Substitutions in a nanobody against a bacterial Cupin 2 domain-containing protein

Target, a Cupin 2 domain-containing protein: MNIYDLPQLPLTEELVTNLLKNKNVRVERIISAGQTTDWYDQDETEFVILLQGNASLEFENKEVSLKQGETILINAHEKHRVSYTSSEPPCIWLCIFTK

Starting nanobody, numbered sequentially along the chain: QVQLVESGGGLVQPGGSLRLSCVASGFTVSEYQMNWFRQAPGKEREFVAGVTAKDGRAYYADSVKGRFTVSRDDAKNTVYLQMNSLKPEDTGVYYCKRSRPYVSSGLWGQGTQVTVSS

Predicted complex (target, then binder):
Amino acid sequence: MNIYDLPQLPLTEELVTNLLKNKNVRVERIISAGQTTDWYDQDETEFVILLQGNASLEFENKEVSLKQGETILINAHEKHRVSYTSSEPPCIWLCIFTK
Amino acid sequence: QVQLVESGGGLVQPGGSLRLSCVASGFTVSEYQMNWFRQAPGKEREFVAGVTAKDGRAYYADSVKGRFTVSRDDAKNTVYLQMNSLKPEDTGVYYCKRSRPYVSSGLWGQGTQVTVSS
């Protein structure tokens, strides 16, 4: 698949595509457009690449804005939420989860 | 065919107890963060309590801390909310939600009504 292929817009909810899943690693493409999420606490370490759009991630003591091409490492048990996602263009996330 | 079904709600006096159940079908409950929310009439849904994926750590809103206990029974694919020392402000519809990173919509149950009144 082409990771930049978009679904038909407007996007009413996020689109998740599982690119790889085995016992060691899970890789997902996520497309979002204006949605924000509740807080999440995960037992995986996560490497995030924002391939398109602008987004923000909120942590307990900071907020991190991501522009296209920027990355962030989220350690296991770091509570976080998506606090902003651009709609035009939509966000394309590549998320790699490992333990 | 994924769904969540809440049960165990009812009418109870202040100071009473109720135990809510959230039975999951079509997926393994321990693979996801599972949350309880509640909604009083005319208000927005608010977070109550949750349990983390896999390792099953419980976490609570300040308003219920020390009174409510969330737990997960993996063999029954069920999440519980034990509610003790209930107050009238705990009245509302209680919803179970399957959460995951980066997805806002989630999977919600239908809700179960809890009414605390004398």

All structures and effects described here come from comparing computed models of the complex, not from measurement.

1. What does P101T do in CDR3 of the starting design, the first template? Result: The variant is predicted to bind far more weakly, and it has no reliable pose. Pro101 packs against the target's Tyr40 and Phe97. Threonine adds a hydroxyl and frees the backbone, so it may sacrifice both nonpolar fit and loop shape.

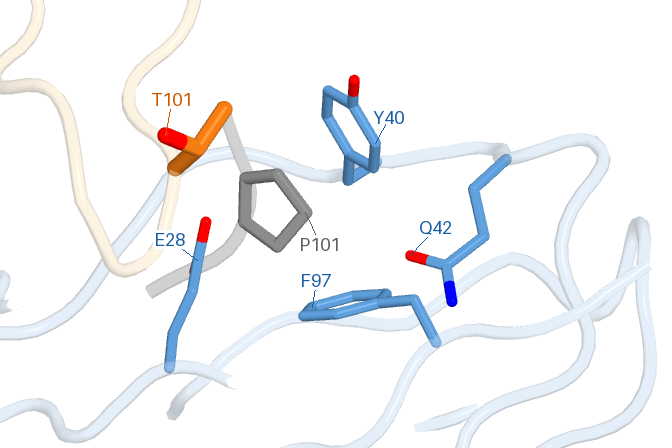
P101T laid onto the template's pose near target Glu28, Tyr40, Gln42 and Phe97, with the old side chain gray, the new one orange and target residues blue. Dashes in these pictures mark polar contacts in a single prediction; the text goes by what most predictions agree on, which may be fewer bonds.

2. What happens with Y102F, at the next CDR3 position? Result: Predicted binding is about the same, and the template stays. Tyr102 lies against the target's Ile30, Glu46, Val82, Trp93, Cys95 and Phe97, hydrogen-bonding to Glu46. Phenylalanine loses that bond and trades Ile30 and Phe97 for Val48, Leu57 and Ile74. The hydroxyl seems dispensable, perhaps because the new nonpolar packing compensates.

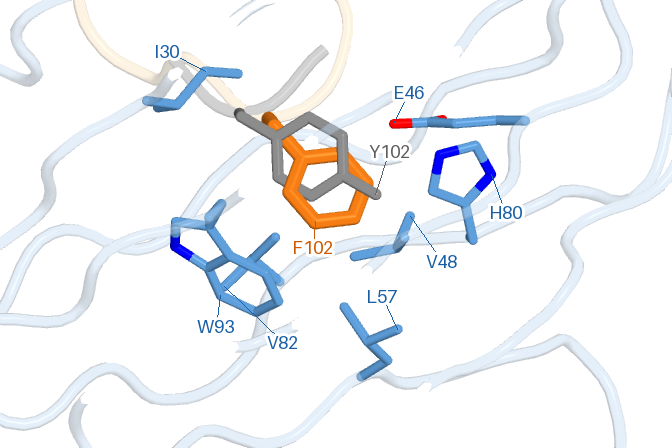
Y102F among target Ile30, Glu46, Val48, Leu57, His80, Val82 and Trp93.

3. How does T52H/R100K/Y102F, spanning CDR2 and CDR3, compare? Result: It is predicted to impair binding severely, leaving the pose uncertain. In the template, Thr52 rests on the target's Asp41, while Arg100 packs on Val16 and forms a salt bridge with Glu28. Since Y102F alone is neutral, suspicion falls on the bulkier histidine, the loss of arginine's broad charged group, or the combination.

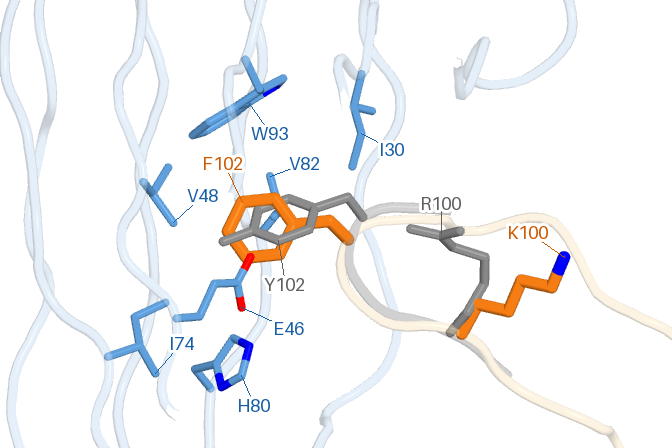
Y102F and R100K, with target Ile30, Glu46, Val48, Ile74, His80, Val82 and Trp93.

4. What follows from Q33V/P101L/Y102W, in CDR1 and CDR3? Result: Much weaker binding is predicted, with no dependable placement. The binder's Gln33 hydrogen-bonds to the target backbone at Trp39 and Asp41, which a valine side chain cannot do. The variant also removes Pro101 and enlarges the ring at 102, so no single cause can be assigned.

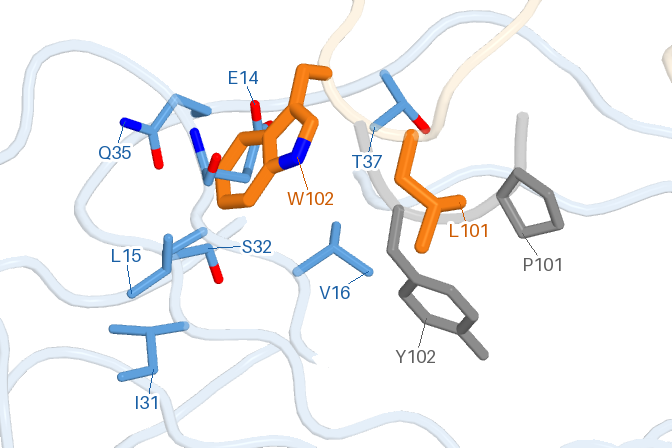
Y102W and P101L laid onto the template's pose, with target Glu14, Val16, Ile31 and Thr37 among the residues drawn.

5. What is the effect of V103S in CDR3? Result: This substitution is predicted to impair binding greatly, and the model finds no convincing pose. Val103 only grazes the target's Glu14, Val16 and Thr37, so its contacts do not explain the size of the loss. Its branched, nonpolar side chain may help hold the loop in shape.

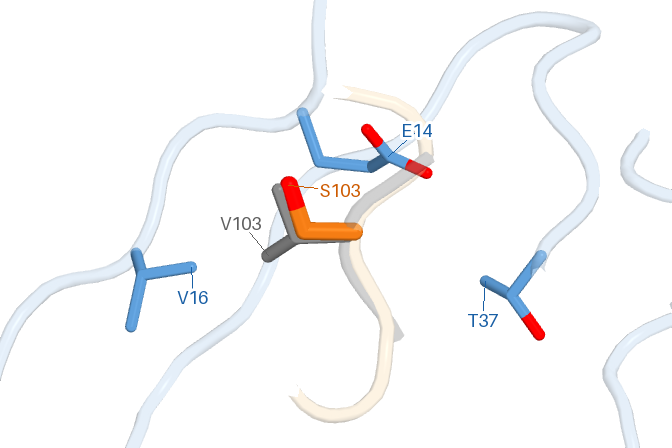
V103S beside target Glu14, Val16 and Thr37.

6. How does the CDR3 combination Y102F/V103S/S104E fare? Result: It is predicted to bind far more weakly, without a trustworthy pose. Ser104 hydrogen-bonds to the target's Glu14 through both backbone and side chain, and a glutamate here could repel that acid. However, V103S does comparable damage alone, so little can be concluded about S104E.

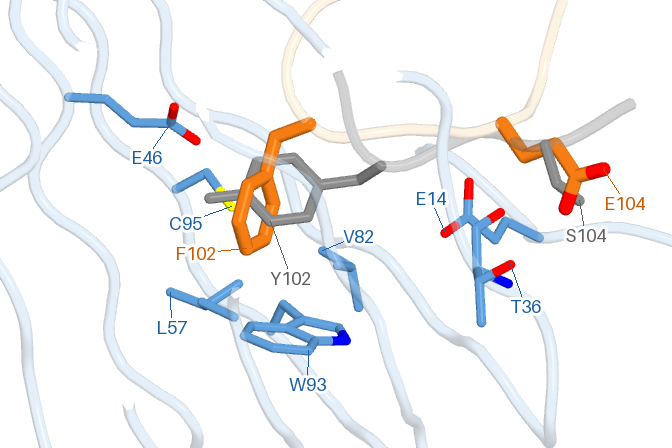
Y102F and S104E, with target Glu14, Thr36, Glu46, Leu57, Val82, Trp93 and Cys95.

7. What does P101I do in CDR3? Result: The prediction is much weaker binding and an unresolved pose. Isoleucine is nonpolar and could in principle pack on the target's Tyr40 and Phe97, yet it fails as threonine does. This suggests that proline's compact ring and backbone restraint matter more than hydrophobicity alone.

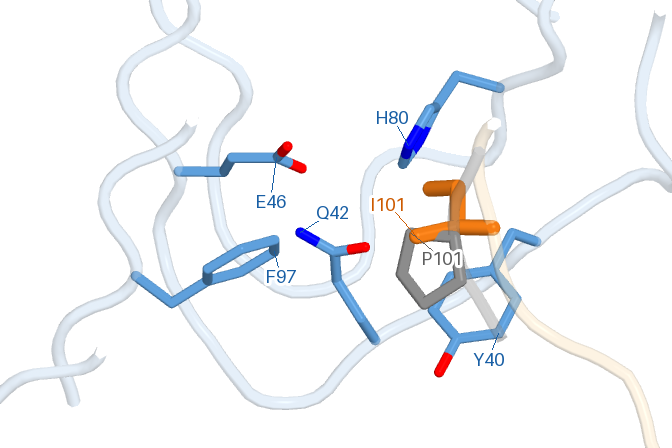
P101I near target Tyr40, Gln42, Glu46, His80 and Phe97.

8. What comes of D55E/Y102G/V103I, in CDR2 and CDR3? Result: Together they are predicted to impair binding heavily, and no firm pose emerges. Asp55 and Val103 make only glancing contact with the target, and their replacements are conservative. Glycine removes all of Tyr102's side-chain packing and loosens the loop, making it a plausible but unproven cause.

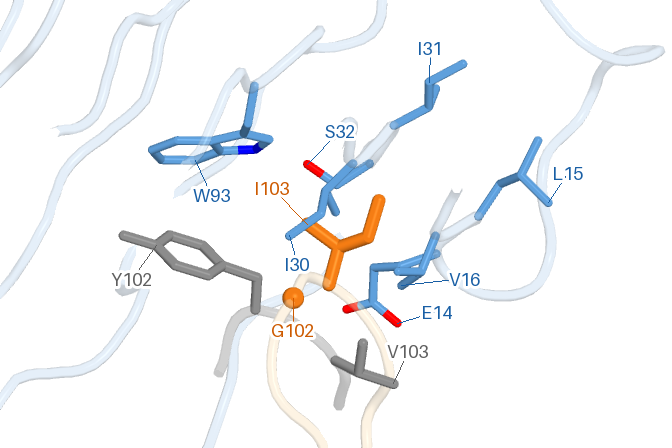
Y102G and V103I laid onto the template's pose, with target Glu14, Val16, Ile30 and Trp93 among the residues drawn.

9. How does A53Y in CDR2 affect the complex? Result: The variant is predicted to bind more weakly and is set aside. Ala53 just brushes the target's Tyr40 and Asp43, whereas tyrosine packs on Gln42 and Asp43 and hydrogen-bonds to Glu44. Meanwhile the binder's Lys54 loses its salt bridge to Glu44, and its Ser99 gives up packing on Tyr40 for a hydrogen bond to Asp38. The large ring may gain its contacts by disturbing more useful ones.

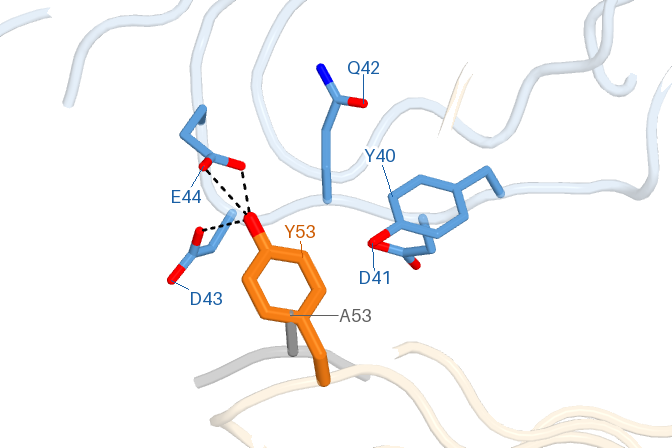
A53Y beside the target stretch from Tyr40 to Glu44.

10. What about S99L in CDR3? Result: It is predicted to improve binding, and this variant becomes the template. Ser99 packs only on the target's Tyr40, while leucine reaches both Tyr40 and Asp38. A larger nonpolar side chain probably covers the aromatic ring better. The salt bridge from the binder's Lys54 to Glu44 disappears here too, so it is evidently not essential.

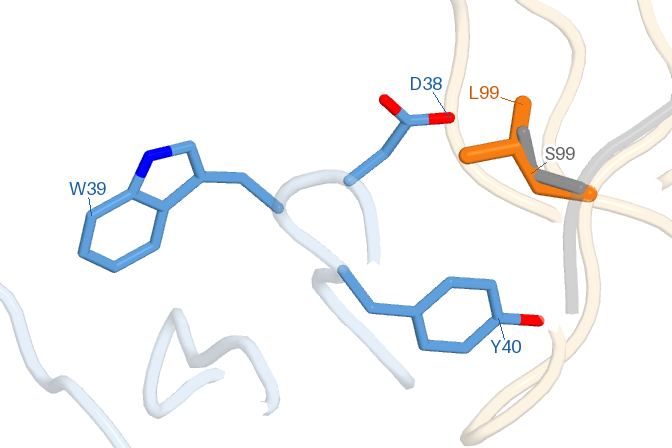
S99L beside target Asp38, Trp39 and Tyr40.

11. What does P101L do in the template carrying Leu99? Result: Binding is predicted to be far weaker, with the pose in doubt. Leucine, unlike threonine and isoleucine, does not branch next to the backbone, but it does no better at the site facing the target's Tyr40 and Phe97. The common factor appears to be the loss of proline itself.

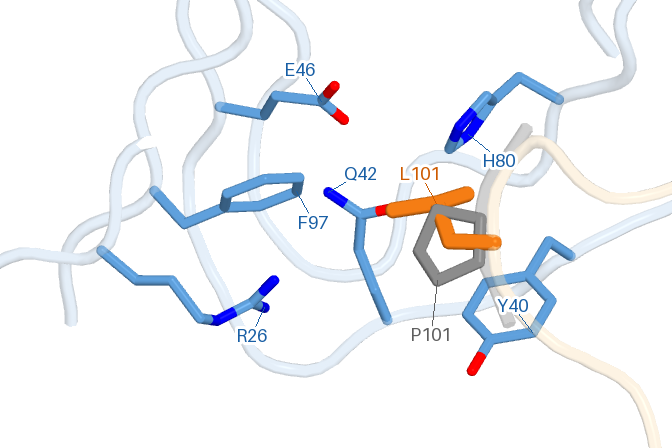
P101L near target Arg26, Tyr40, Gln42, Glu46, His80 and Phe97.

12. Where does T52I/R57N/S104T, in CDR2 and CDR3, leave the design? Result: The variant is predicted to bind much more weakly and cannot be placed with confidence. The binder's Arg57 forms a salt bridge with the target's Asp41 and a hydrogen bond to His77, and asparagine is shorter and uncharged. Isoleucine also brings a wholly nonpolar group beside Asp41, and threonine adds bulk near Glu14. Their effects cannot be separated.

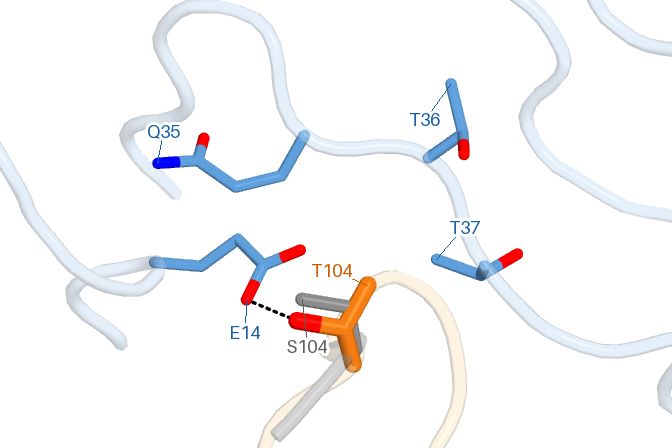
S104T beside target Glu14, Gln35, Thr36 and Thr37.

13. What happens with D55F in CDR2? Result: A large loss of binding is predicted. Asp55 hardly meets the target's His77, while phenylalanine packs on Asp43, so the contacts do not account for the outcome. An aromatic ring may be poorly suited to this polar edge, or aspartate may support the CDR2 turn.

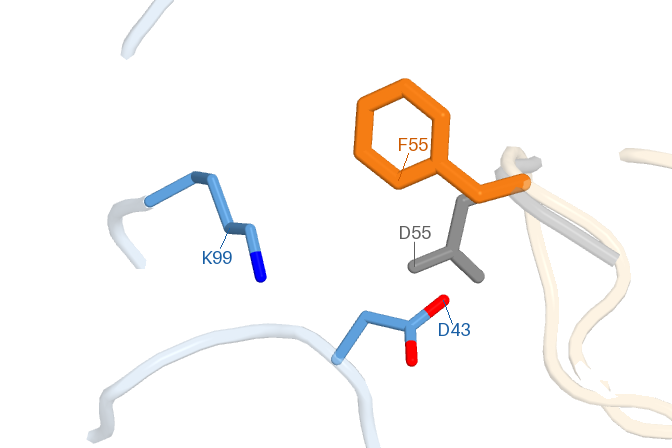
D55F near target Asp43 and Lys99, with the old binder laid onto the new pose.

14. How does K54E/K97N/P101V, across CDR2 and CDR3, perform? Result: It is predicted to impair binding sharply, with no credible pose. K54E could relieve repulsion from the target's Lys99, but it adds an acid near an acidic loop. K97N removes the charge that pairs with the target's Asp38. Because every replacement of Pro101 tested alone is very damaging, neither lysine substitution can be judged here.

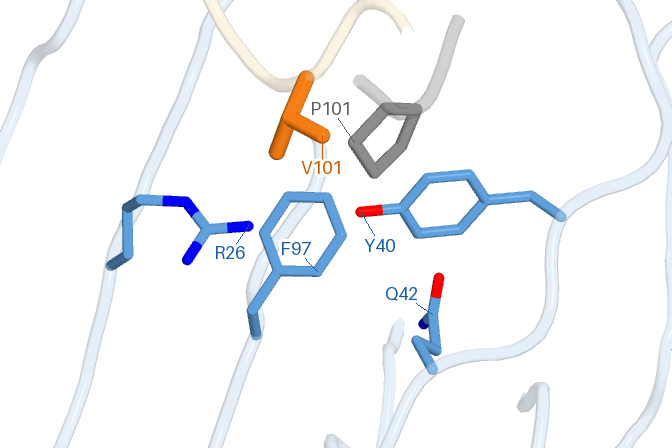
P101V laid onto the template's pose near target Arg26, Tyr40, Gln42 and Phe97.

15. What is the effect of Y59N/Y102E/S104N, in CDR2 and CDR3? Result: The variant is predicted to bind more tightly and becomes the template. Tyr59 has no steady contact, whereas Asn59 hydrogen-bonds to the target's Lys79. Glu102 retains packing on Ile30 and Glu46, gives up tyrosine's other contacts and hydrogen-bonds to His80, despite sitting near the like charge of Glu46. Asn104 keeps the backbone bond to Glu14 but loses the side-chain bond and the packing on Thr37. Elsewhere, the binder's Val103 now packs on Glu14 and Ile30 and its framework Phe37 on Asp38, while Ser105 loses a hydrogen bond to Glu13. The gain belongs to the set, though it indicates that position 102 need not be aromatic.

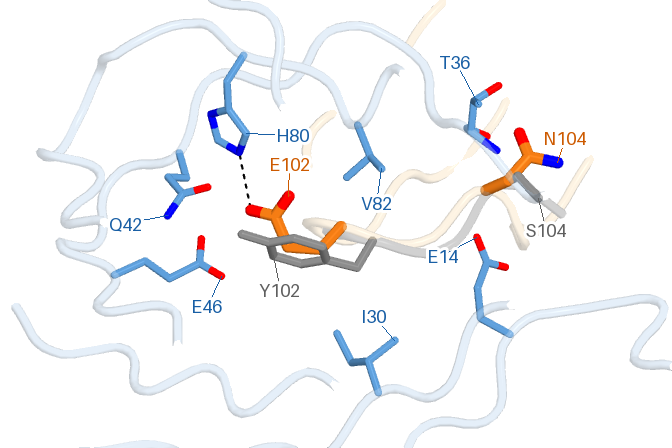
Y102E and S104N, with target Glu14, Ile30, Thr36, Gln42, Glu46, His80 and Val82.

16. What follows from Q33N/N59R/E102V, with one substitution in each CDR? Result: Far weaker binding is predicted, and the pose is unreliable. Asn33 may be too short to reach the target backbone at Trp39 and Asp41. Arg59 would put a positive charge near the target's Lys79, and valine cannot make Glu102's hydrogen bond to His80. Any of these could contribute.

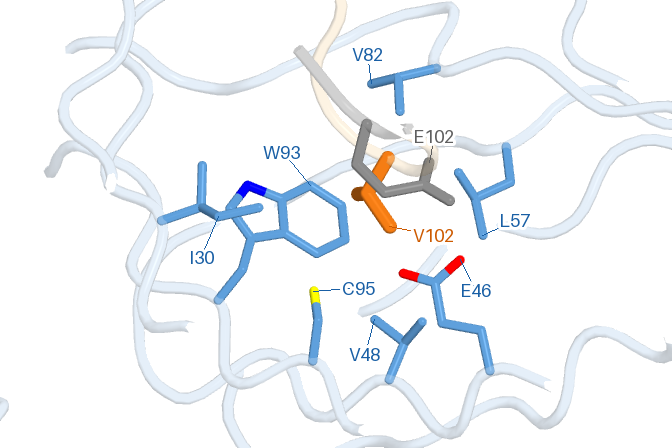
E102V among target Ile30, Glu46, Val48, Leu57, Val82, Trp93 and Cys95.

The best design is variant 15, which carries Y59N/S99L/Y102E/S104N. It is predicted to bind far more tightly than the starting nanobody, and its interface is modelled with confidence.

Final sequence: QVQLVESGGGLVQPGGSLRLSCVASGFTVSEYQMNWFRQAPGKEREFVAGVTAKDGRANYADSVKGRFTVSRDDAKNTVYLQMNSLKPEDTGVYYCKRLRPEVNSGLWGQGTQVTVSS

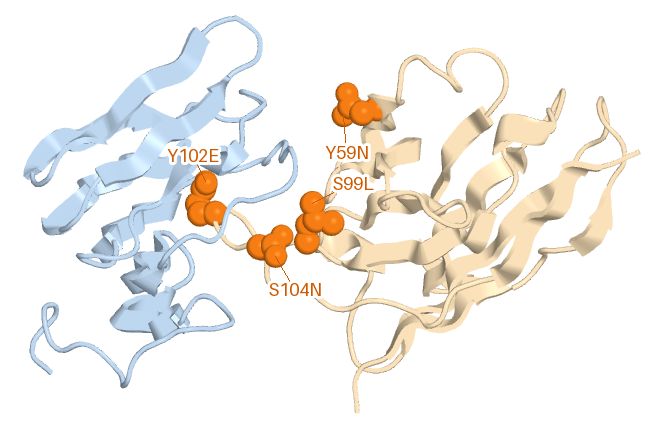
The whole final complex, with the target pale blue, the binder pale orange and the side chains that differ from the start as orange spheres.

What does this target want from a binder? The predictions favor a CDR3 with proline at 101 against the target's Tyr40 and Phe97, leucine at 99 on Tyr40, and valine at 103 beside Glu14 and Ile30. Single substitutions support all three choices. Position 102 accepts tyrosine or phenylalanine in a largely nonpolar pocket, or glutamate bonded to His80 when accompanied by Asn59 and Asn104.

Around this core, the models favor positive side chains facing the target's acids: the binder's Arg57 with Asp41, Lys97 with Asp38, Arg100 with Glu28 and, in the final design, Lys54 with Asp43. Hydrogen bonds run from the binder's Gln33 to the target backbone, from Asn59 to Lys79, and from the backbone at 104 to Glu14. These roles are less certain, since the positions change only in combinations. The predictions argue against replacing Pro101, putting serine at 103, or adding aromatic bulk at 53 or 55, even where it makes new contacts.